Side-chain replacements in an antibody Fv against a bacterial NIPSNAP domain-containing protein

The most distinctive residue of this site was a tyrosine, set among acidic side chains on a helical face of the target, a bacterial NIPSNAP domain-containing protein. The binder was an antibody Fv. All structures and binding effects described here came from computation, not from measurement.

Target sequence: MSIARVTMVEYKEEGTMEILEKVYGEYRDEWFPNLEQVINIKTGPTTAISIALYPSFEEAEKNLAGRDKMVKVLEPHIKEQFYYEG

Starting binder: VH: EVQLVQSGAEVKKPGESLKISCKGSGYSDSIYNVGWVRQMPGKGLEWMGMILPDVSDTRYSPSFQGQVTISADKSITTAYLQWSSLKASDTAMYYCARKDFSYADPVFSPWGQGTLVTVSS VL: DIVMTQTPLSSPVTLGQPASISCRSSQSLLKGDGNTYLSWLQQRPGQPPRLLIYKASNRFSGVPDRFSGSGAGTDFTLKISRVEAEDVGVYYCMQDRTLRPTFGGGTKVEIK

Structure prediction before any mutation:
């Protein structure tokens, strides 16, 4: 049974999400080897929802180091973000 | 119209420093991911490394790690390849290539015209 | 790093005849997105490399249709259906499945 991690994010500047999504693709296999699927939804000029699917909570925890690296890269560009899991 | 223009040929002596440049123009997206490639005289292409300025990351091939410095100034869309102390074995043609994210599938195109570096006593 | 092996090293071809170049990778170039991250480059004498084929089989903009790429997994082929004088040069396969791309050793195509 898959689990979802949902991130709601507001970026400081318009256009940042599109740039970072392209660059993120370069790292996906390295930083998130256990990711089944990601769905990114642009909700406004600076806002988005990202839904990441994993096979289990155990597999999702294996990607925490990769997520921490991504968070450090994104942090300078983010105004606010919120997390949900289920 | 998308172009990468590299700095001119260099003739240097062993032990000297050198910084060569790769300036991009004419592209529509703001991503300036640039790779550097060495071609020794009469030899094939060797990937040296790549810089990803938007995420402050530089990736080197193992044989070039610690041998060169790759950097960029995104405000003038210019990437650099730098040696602190040149060796005769650094004599080669050096190319830059930009990863173009304006296509559905990102590709390395265009390539710069090359910079010939000659290191001899 | 992924090792790329090209054959032949040299391919002398009669003008107007086909040429075929093989490339083999030490591991699969397929990524989770279903794409195969193999490119073919052409380097004419005295010139920088230029992109011919990306994602194993897609011709880049401006590349003549006599160039075609095929293959999957670890085995790839570049074909030139009818070699022209302007096709003289060295052809390289390149993988960019990772952030550390690698090249094959090159295949020299020349008119005999």
């Amino acid at each position: 049974m898959s689990i979802a991690r949902v991130t709601m994010v507001e970026y400081k500047e318009e256009g940042t999400m599109e740039i970072l999504e392209k660059v993120y693709g370069e790292y996906r296999d390295e930083w998130f080897p256990n990711l089944e699927q990601v769905i990114n939804i642009k909700t406004g000029p600076t806002t988005a929802i990202s839904i990441a699917l994993y096979p289990s909570f155990e597999e999702a925890e294996k990607n925490l180091a990769g997520r921490d690296k991504m968070v450090k890269v994104l942090e300078p560009h983010i105004k606010e973000q919120f997390y949900y899991e289920g | 119209e998308v172009q990468l223009v590299q700095s001119g040929a260099e003739v240097k002596k062993p032990g000297e420093s050198l910084k060569i440049s790769c300036k991009g123009s004419g592209y529509s997206d703001s991503i300036y991911n640039v790779g550097w490639v060495r071609q020794m005289p009469g030899k094939g292409l060797e990937w040296m490394g790549m810089i990803l300025p938007d995420v402050s990351d530089t990736r080197y091939s193992p044989s070039f790690q610690g041998q060169v410095t790759i950097s960029a100034d995104k405000s003038i869309t210019t990437a650099y390849l730098q040696w602190s102390s040149l060796k005769a074995s650094d004599t080669a043609m050096y190319y830059c290539a930009r990863k173009d994210f304006s296509y559905a599938d990102p590709v390395f195109s265009p390539w710069g015209q090359g910079t010939l570096v000659t290191v001899s006593s | 790093d992924i090792v790329m092996t090209q054959t032949p090293l040299s391919s002398p071809v009669t003008l107007g005849q086909p040429a075929s170049i093989s490339c083999r990778s030490s591991q699969s170039l397929l990524k989770g997105d279903g794409n195969t991250y193999l490119s073919w480059l052409q380097q004419r004498p005295g010139q920088p490399p230029r992109l011919l084929i990306y994602k194993a089989s897609n011709r880049f903009s401006g590349v003549p249709d006599r160039f075609s790429g095929s293959g999957a997994g670890t085995d790839f082929t570049l074909k030139i259906s009818r070699v022209e004088a302007e096709d003289v040069g060295v052809y390289y396969c390149m993988q960019d499945r990772t952030l550390r791309p690698t090249f094959g050793g090159g295949t020299k195509v020349e008119i005999k």

Numbering runs sequentially along each chain rather than by an antibody scheme, and binder residues are marked heavy or light. In the starting model, the tyrosine, target Tyr27, lay against heavy Leu52 and light Leu99. Target Glu26, Asp29 and Glu30 formed salt bridges with heavy Lys99, light Arg97 and heavy Arg59, respectively. Heavy Phe101 rested on target Lys22 and Glu26, heavy Ile31 on target Val23, and heavy Val55 on target Val73. Each mutant was built on the best design up to that point, the baseline, and compared with it.

The predicted verdict on heavy Val55→Ala, in CDR-H2, was improved binding. Where the valine had leaned on target Val73, the alanine sat against target Trp31 and Lys69. Its neighbors joined in, with heavy Asp54 taking up the contact with target Val73 and heavy Asp57 meeting target Trp31. Removing the branched side chain probably let the whole loop settle closer to the helices. This mutant became the baseline.

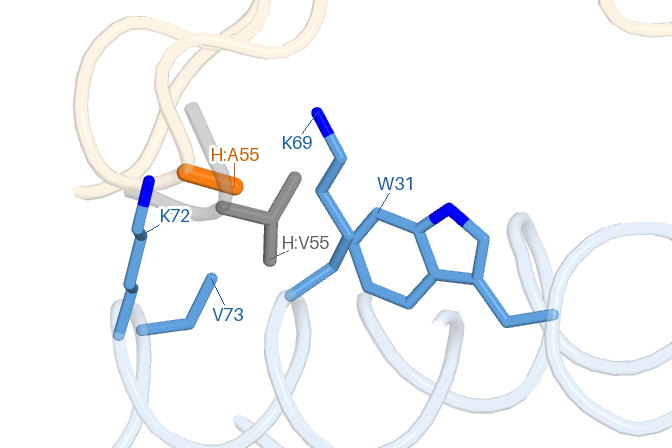
Heavy Val55→Ala near target Trp31, Lys69, Lys72 and Val73, with the old binder laid onto the new pose, the old side chain gray, the new one orange and target residues blue. These views use one predicted model apiece and draw its polar contacts as dashes; a bond that most other predictions lack is treated as absent in the text.

The heavy Ser102→Tyr variant, in CDR-H3, was modelled as a far weaker binder than the baseline. The serine had only grazed target Ile19 and Lys22, and with tyrosine the binder could not be placed reliably. There may have been too little room for a ring, since a lightly used position does not necessarily face an empty pocket. The serine stayed.

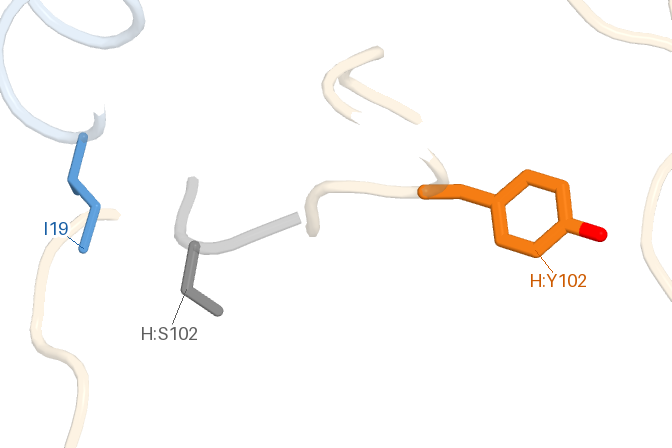
Heavy Ser102→Tyr beside target Ile19, with the mutant laid onto the earlier design's pose.

With heavy Ile31→Met, in CDR-H1, predicted binding was about on par with the baseline. The isoleucine had touched target Leu20 and Val23. Methionine kept both and reached target Ile19, Val73 and His77 as well, while light Leu99 picked up target Glu26. The wider contact brought no clear benefit, perhaps because holding a flexible side chain still has its own cost. The replacement was not carried forward.

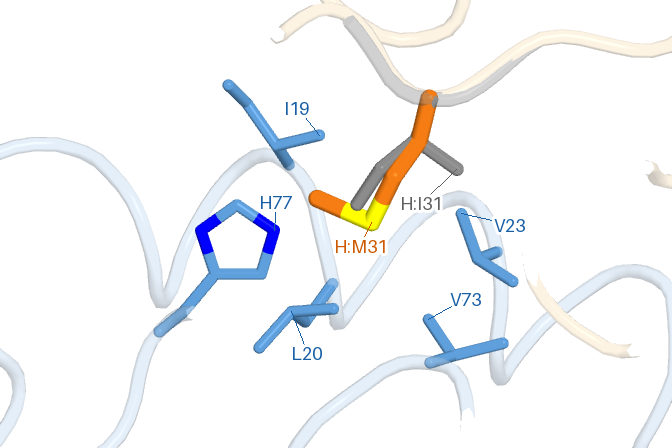
Heavy Ile31→Met among target Ile19, Leu20, Val23, Val73 and His77.

For light Leu99→Met, in CDR-L3, the computed verdict was sharply reduced binding. The leucine had rested against target Tyr27 and Glu30, whereas the mutant gave no trustworthy arrangement of the complex. Both side chains are hydrophobic and similar in volume, so the forked shape of leucine was probably what suited this spot. The baseline was unchanged.

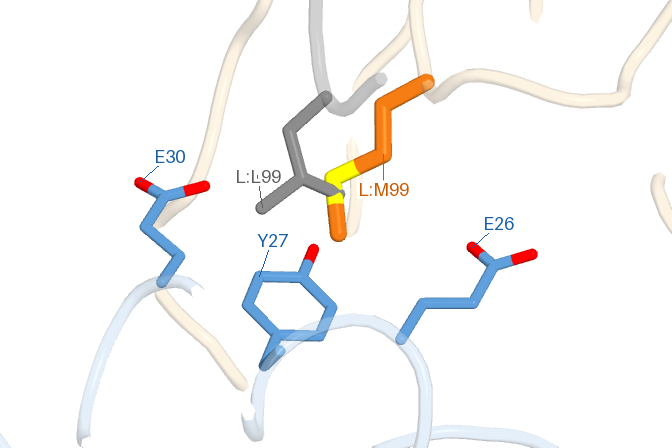
Light Leu99→Met with target Glu26, Tyr27 and Glu30.

The heavy Lys99→His mutant, in CDR-H3, was predicted to be a much weaker binder than the baseline. The lysine had made a salt bridge with target Glu26, and no dependable pose emerged with histidine. Histidine is shorter and mostly uncharged at neutral pH, so it likely had neither the reach nor the charge to partner that glutamate. The lysine was kept.

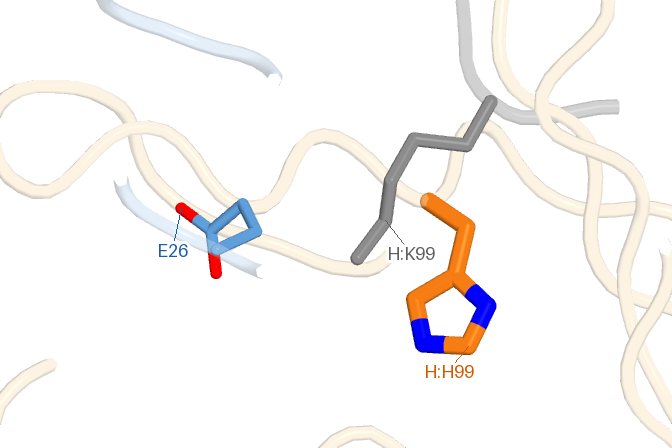
Heavy Lys99→His next to target Glu26.

Heavy Leu52→Phe, in CDR-H2, left the binder looser than the baseline in the prediction. Leucine had contacted both target Tyr27 and Trp31, but phenylalanine held only the tyrosine. Heavy Asn33 lost its hydrogen bond to target Tyr27, and heavy Asp57 gave up target Trp31 and its salt bridge to target Lys69, hydrogen bonding to the tyrosine instead. New contacts from heavy Ala55 to target Tyr27 and from light Leu99 to target Glu26 did not make up the difference. The larger ring seemed to unsettle its neighbors, and it was dropped.

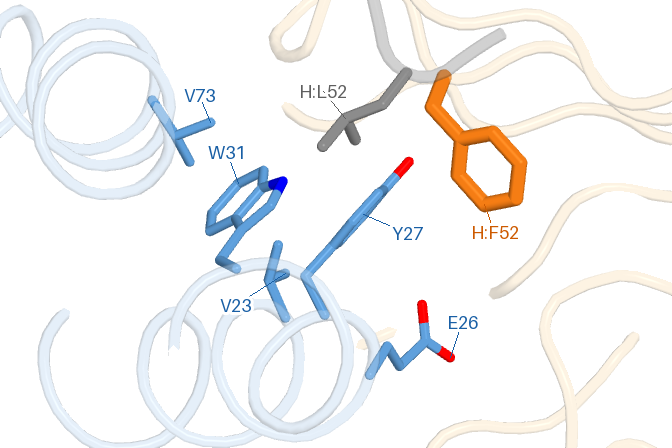
Heavy Leu52→Phe with target Val23, Glu26, Tyr27, Trp31 and Val73.

The modelled verdict on heavy Ala55→Ser was reduced binding. Alanine had nestled against target Trp31 and Lys69, while serine made no consistent contact. Heavy Leu52 and Asp57 both came off target Trp31, and heavy Asp54 came off target Val73. Heavy Pro53 now met target Val23 and Tyr27, and heavy Arg59 ended up near the similarly positive target Lys69. A hydroxyl is costly to bury without a partner, which may explain why the loop sat differently. Alanine remained in the baseline.

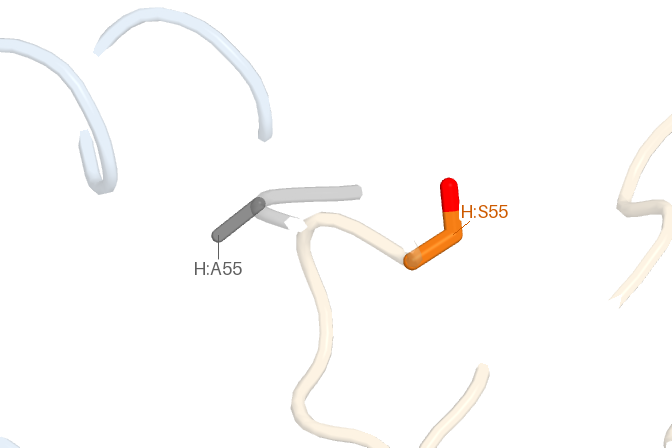
Heavy Ala55→Ser, with the old binder laid onto the new pose and no target residue close enough to be drawn.

The heavy Pro106→Tyr variant, in CDR-H3, was computed to be a stronger binder than the baseline. Old and new side chains both lay against target Lys22. Elsewhere, heavy Ile31 gained target His77 and light Leu99 gained target Glu26. An aromatic face can cover a lysine's long side chain well, and losing proline may have relaxed the loop, but the contacts did not settle the cause. This mutant became the baseline, now carrying heavy Ala55 and Tyr106.

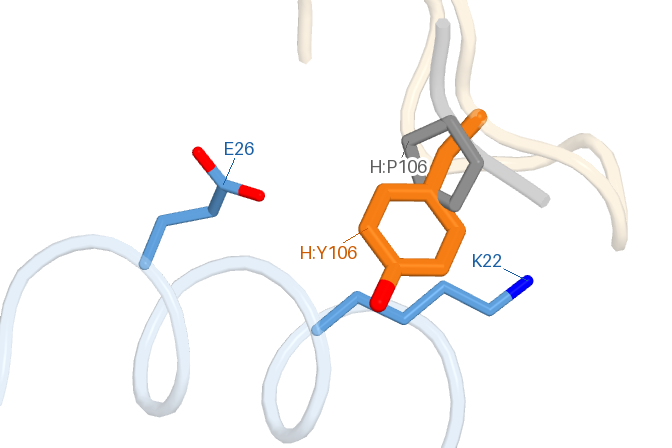
Heavy Pro106→Tyr beside target Lys22 and Glu26.

With heavy Phe101→Glu, also in CDR-H3, the binder was expected to be far looser than the baseline. The phenylalanine had spread across target Lys22, Val23 and Glu26 and made a backbone hydrogen bond to that lysine. The mutant had no convincing bound position. Glutamate removed a broad nonpolar surface and would have put a negative charge near target Glu26, and either could account for the loss. The ring stayed.

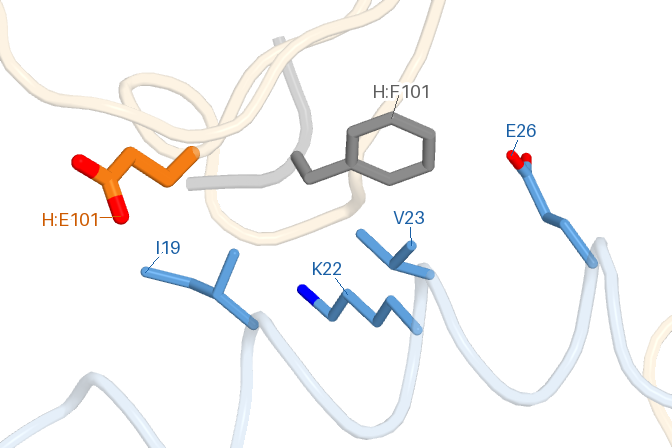
Heavy Phe101→Glu with target Ile19, Lys22, Val23 and Glu26.

On light Leu99→Ile, the predicted verdict was greatly reduced binding. In this baseline the leucine touched target Glu26, Tyr27 and Glu30, yet its isomer yielded no reliable complex. Isoleucine branches one carbon nearer the backbone. Together with the methionine result, this suggested that the site needed leucine's particular shape and that hydrophobicity alone was not enough. Leucine was retained.

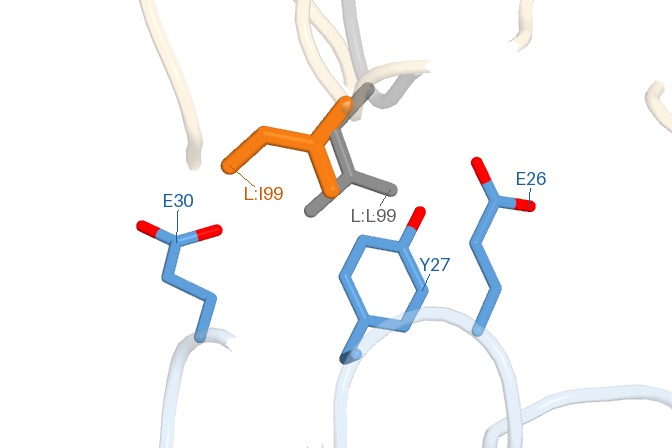
Light Leu99→Ile beside target Glu26, Tyr27 and Glu30.

The heavy Asp54→Leu mutant, in CDR-H2, was modelled as a far weaker binder than the baseline. The aspartate had sat on target Val73, but the leucine went to target Val23 and the binder shifted. Heavy Ile31 lost target Val73 and His77. At target Tyr27, the hydrogen bond from heavy Asn33 gave way to one from heavy Asp57, and heavy Ala55 moved into contact. Leucine might look like the natural partner for a valine, but here it appeared to draw the loop into a poorer position. It was not kept.

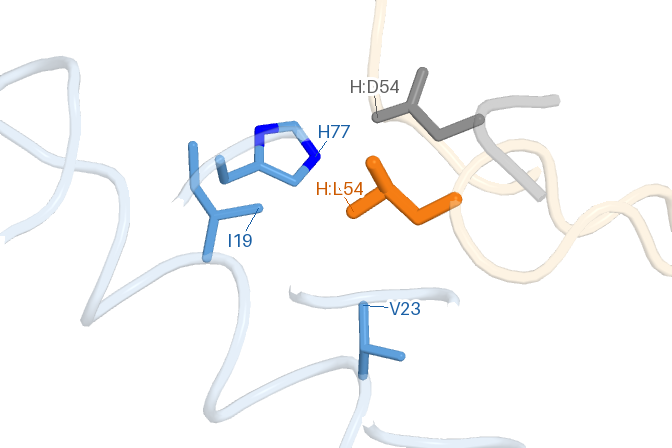
Heavy Asp54→Leu near target Ile19, Val23 and His77, with the old binder laid onto the new pose.

Light Lys31→Tyr, in CDR-L1, gave a binder predicted to be much looser than the baseline. The lysine had only brushed target Gly25 and Glu26, whereas tyrosine hydrogen bonded to the backbone of both and lay against the glycine. These contacts did not explain the result. One possibility is that a positive charge near this acidic stretch was useful even without a salt bridge. The baseline kept its lysine.

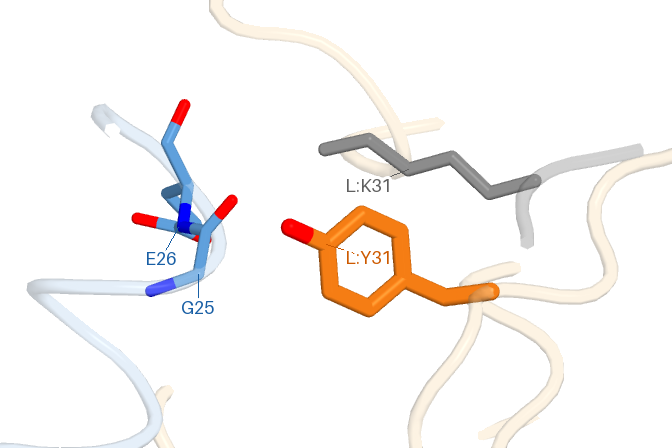
Light Lys31→Tyr next to target Gly25 and Glu26.

The computed verdict on heavy Ala55→Leu was reduced binding. Leucine kept the alanine's contacts with target Trp31 and Lys69 and added target Lys72 and Val73. However, heavy Asp57 lost both its contact with target Trp31 and its salt bridge to target Lys69, as though the extra bulk had propped the loop away. With valine, serine and leucine all ranking below alanine, the position seemed to call for something both small and nonpolar, and alanine stayed.

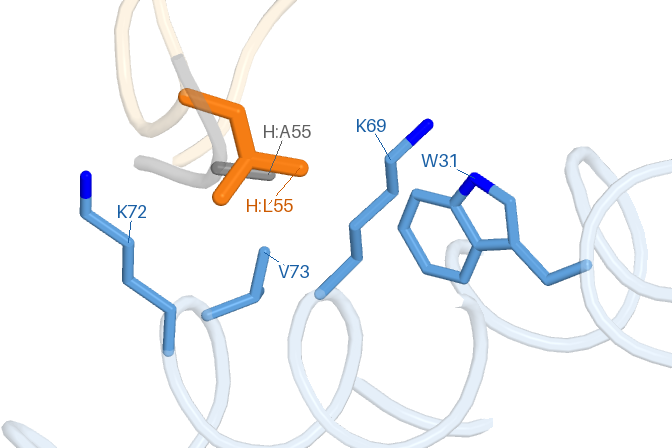
Heavy Ala55→Leu among target Trp31, Lys69, Lys72 and Val73.

The heavy Asp57→Arg variant, in CDR-H2, was predicted to be a much weaker binder than the baseline. Aspartate had lain against target Trp31 and paired with target Lys69, and with arginine no credible docking was found. The replacement probably turned attraction to that lysine into repulsion, while adding bulk beside the tryptophan. It was discarded.

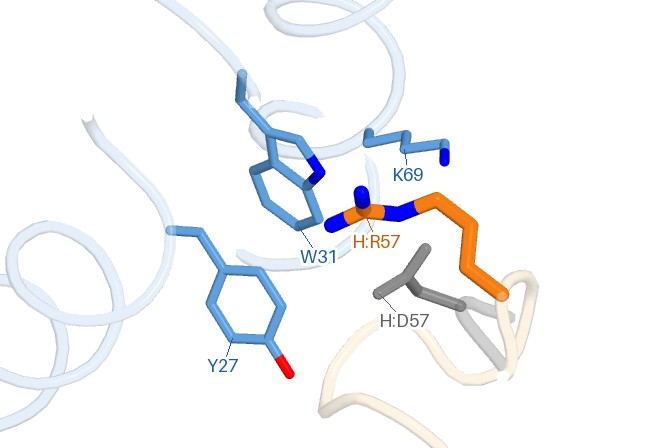
Heavy Asp57→Arg near target Tyr27, Trp31 and Lys69, with the mutant laid onto the earlier design's pose.

With heavy Asn33→Thr, in CDR-H1, the binder was expected to be tighter than the baseline. Asparagine had hydrogen bonded to target Tyr27, and threonine packed against it instead. Heavy Asp57 gained contact with that tyrosine and a hydrogen bond to target Trp31, and heavy Arg59 settled against target Glu30, although light Leu99 lost target Glu26. The compact threonine, with its methyl group, may have fitted the ring better and let CDR-H2 close in. This replacement was carried forward.

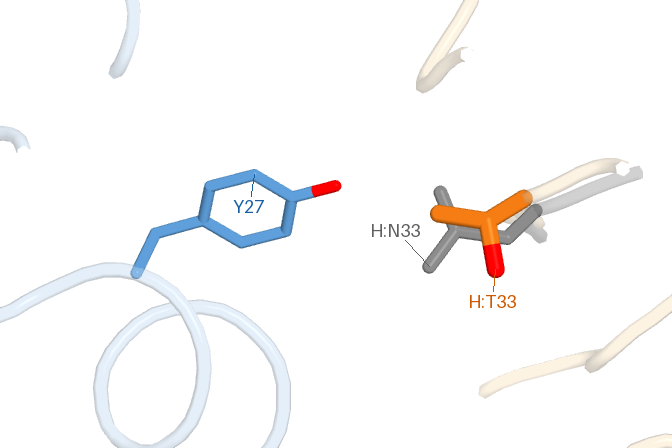
Heavy Asn33→Thr beside target Tyr27.

The best design overall combined heavy Val55→Ala, heavy Pro106→Tyr and heavy Asn33→Thr with an unchanged light chain. Its predicted binding was far better than that of the starting binder, though the interface was modelled with only moderate confidence.

Final binder: VH: EVQLVQSGAEVKKPGESLKISCKGSGYSDSIYTVGWVRQMPGKGLEWMGMILPDASDTRYSPSFQGQVTISADKSITTAYLQWSSLKASDTAMYYCARKDFSYADYVFSPWGQGTLVTVSS VL: DIVMTQTPLSSPVTLGQPASISCRSSQSLLKGDGNTYLSWLQQRPGQPPRLLIYKASNRFSGVPDRFSGSGAGTDFTLKISRVEAEDVGVYYCMQDRTLRPTFGGGTKVEIK

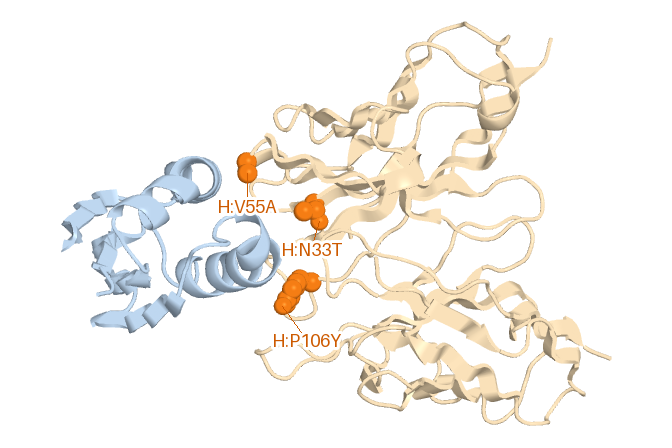
The whole final complex, with the target pale blue, the binder pale orange and the side chains that differ from the start shown as orange spheres.

Taken together, the predictions favored a close fit of modestly sized side chains around target Tyr27 and Trp31. That meant threonine at heavy 33, leucine at heavy 52 and light 99, and a small nonpolar alanine at heavy 55, with heavy Asp54 alongside on target Val73. Aromatic rings were favored at heavy 101 and 106, where they lay against target Lys22. The preferred charges complemented the target, with heavy Lys99 facing target Glu26, heavy Asp57 facing target Lys69, and light Lys31 near the backbone of target Gly25. Heavy Arg59 also paired with target Glu30, though no mutant tested it, and heavy 31 accepted either isoleucine or methionine.

The predictions disfavored removing or reversing the tested charges, adding bulk at heavy 52, 55 or 102, putting serine at heavy 55 or glutamate at heavy 101, and even conservative replacements at light 99. Extra contacts from the replaced side chain were a poor guide by themselves. The favored replacements were those that also brought other binder residues onto the target while leaving the salt bridges to target Glu26 and Lys69 in place.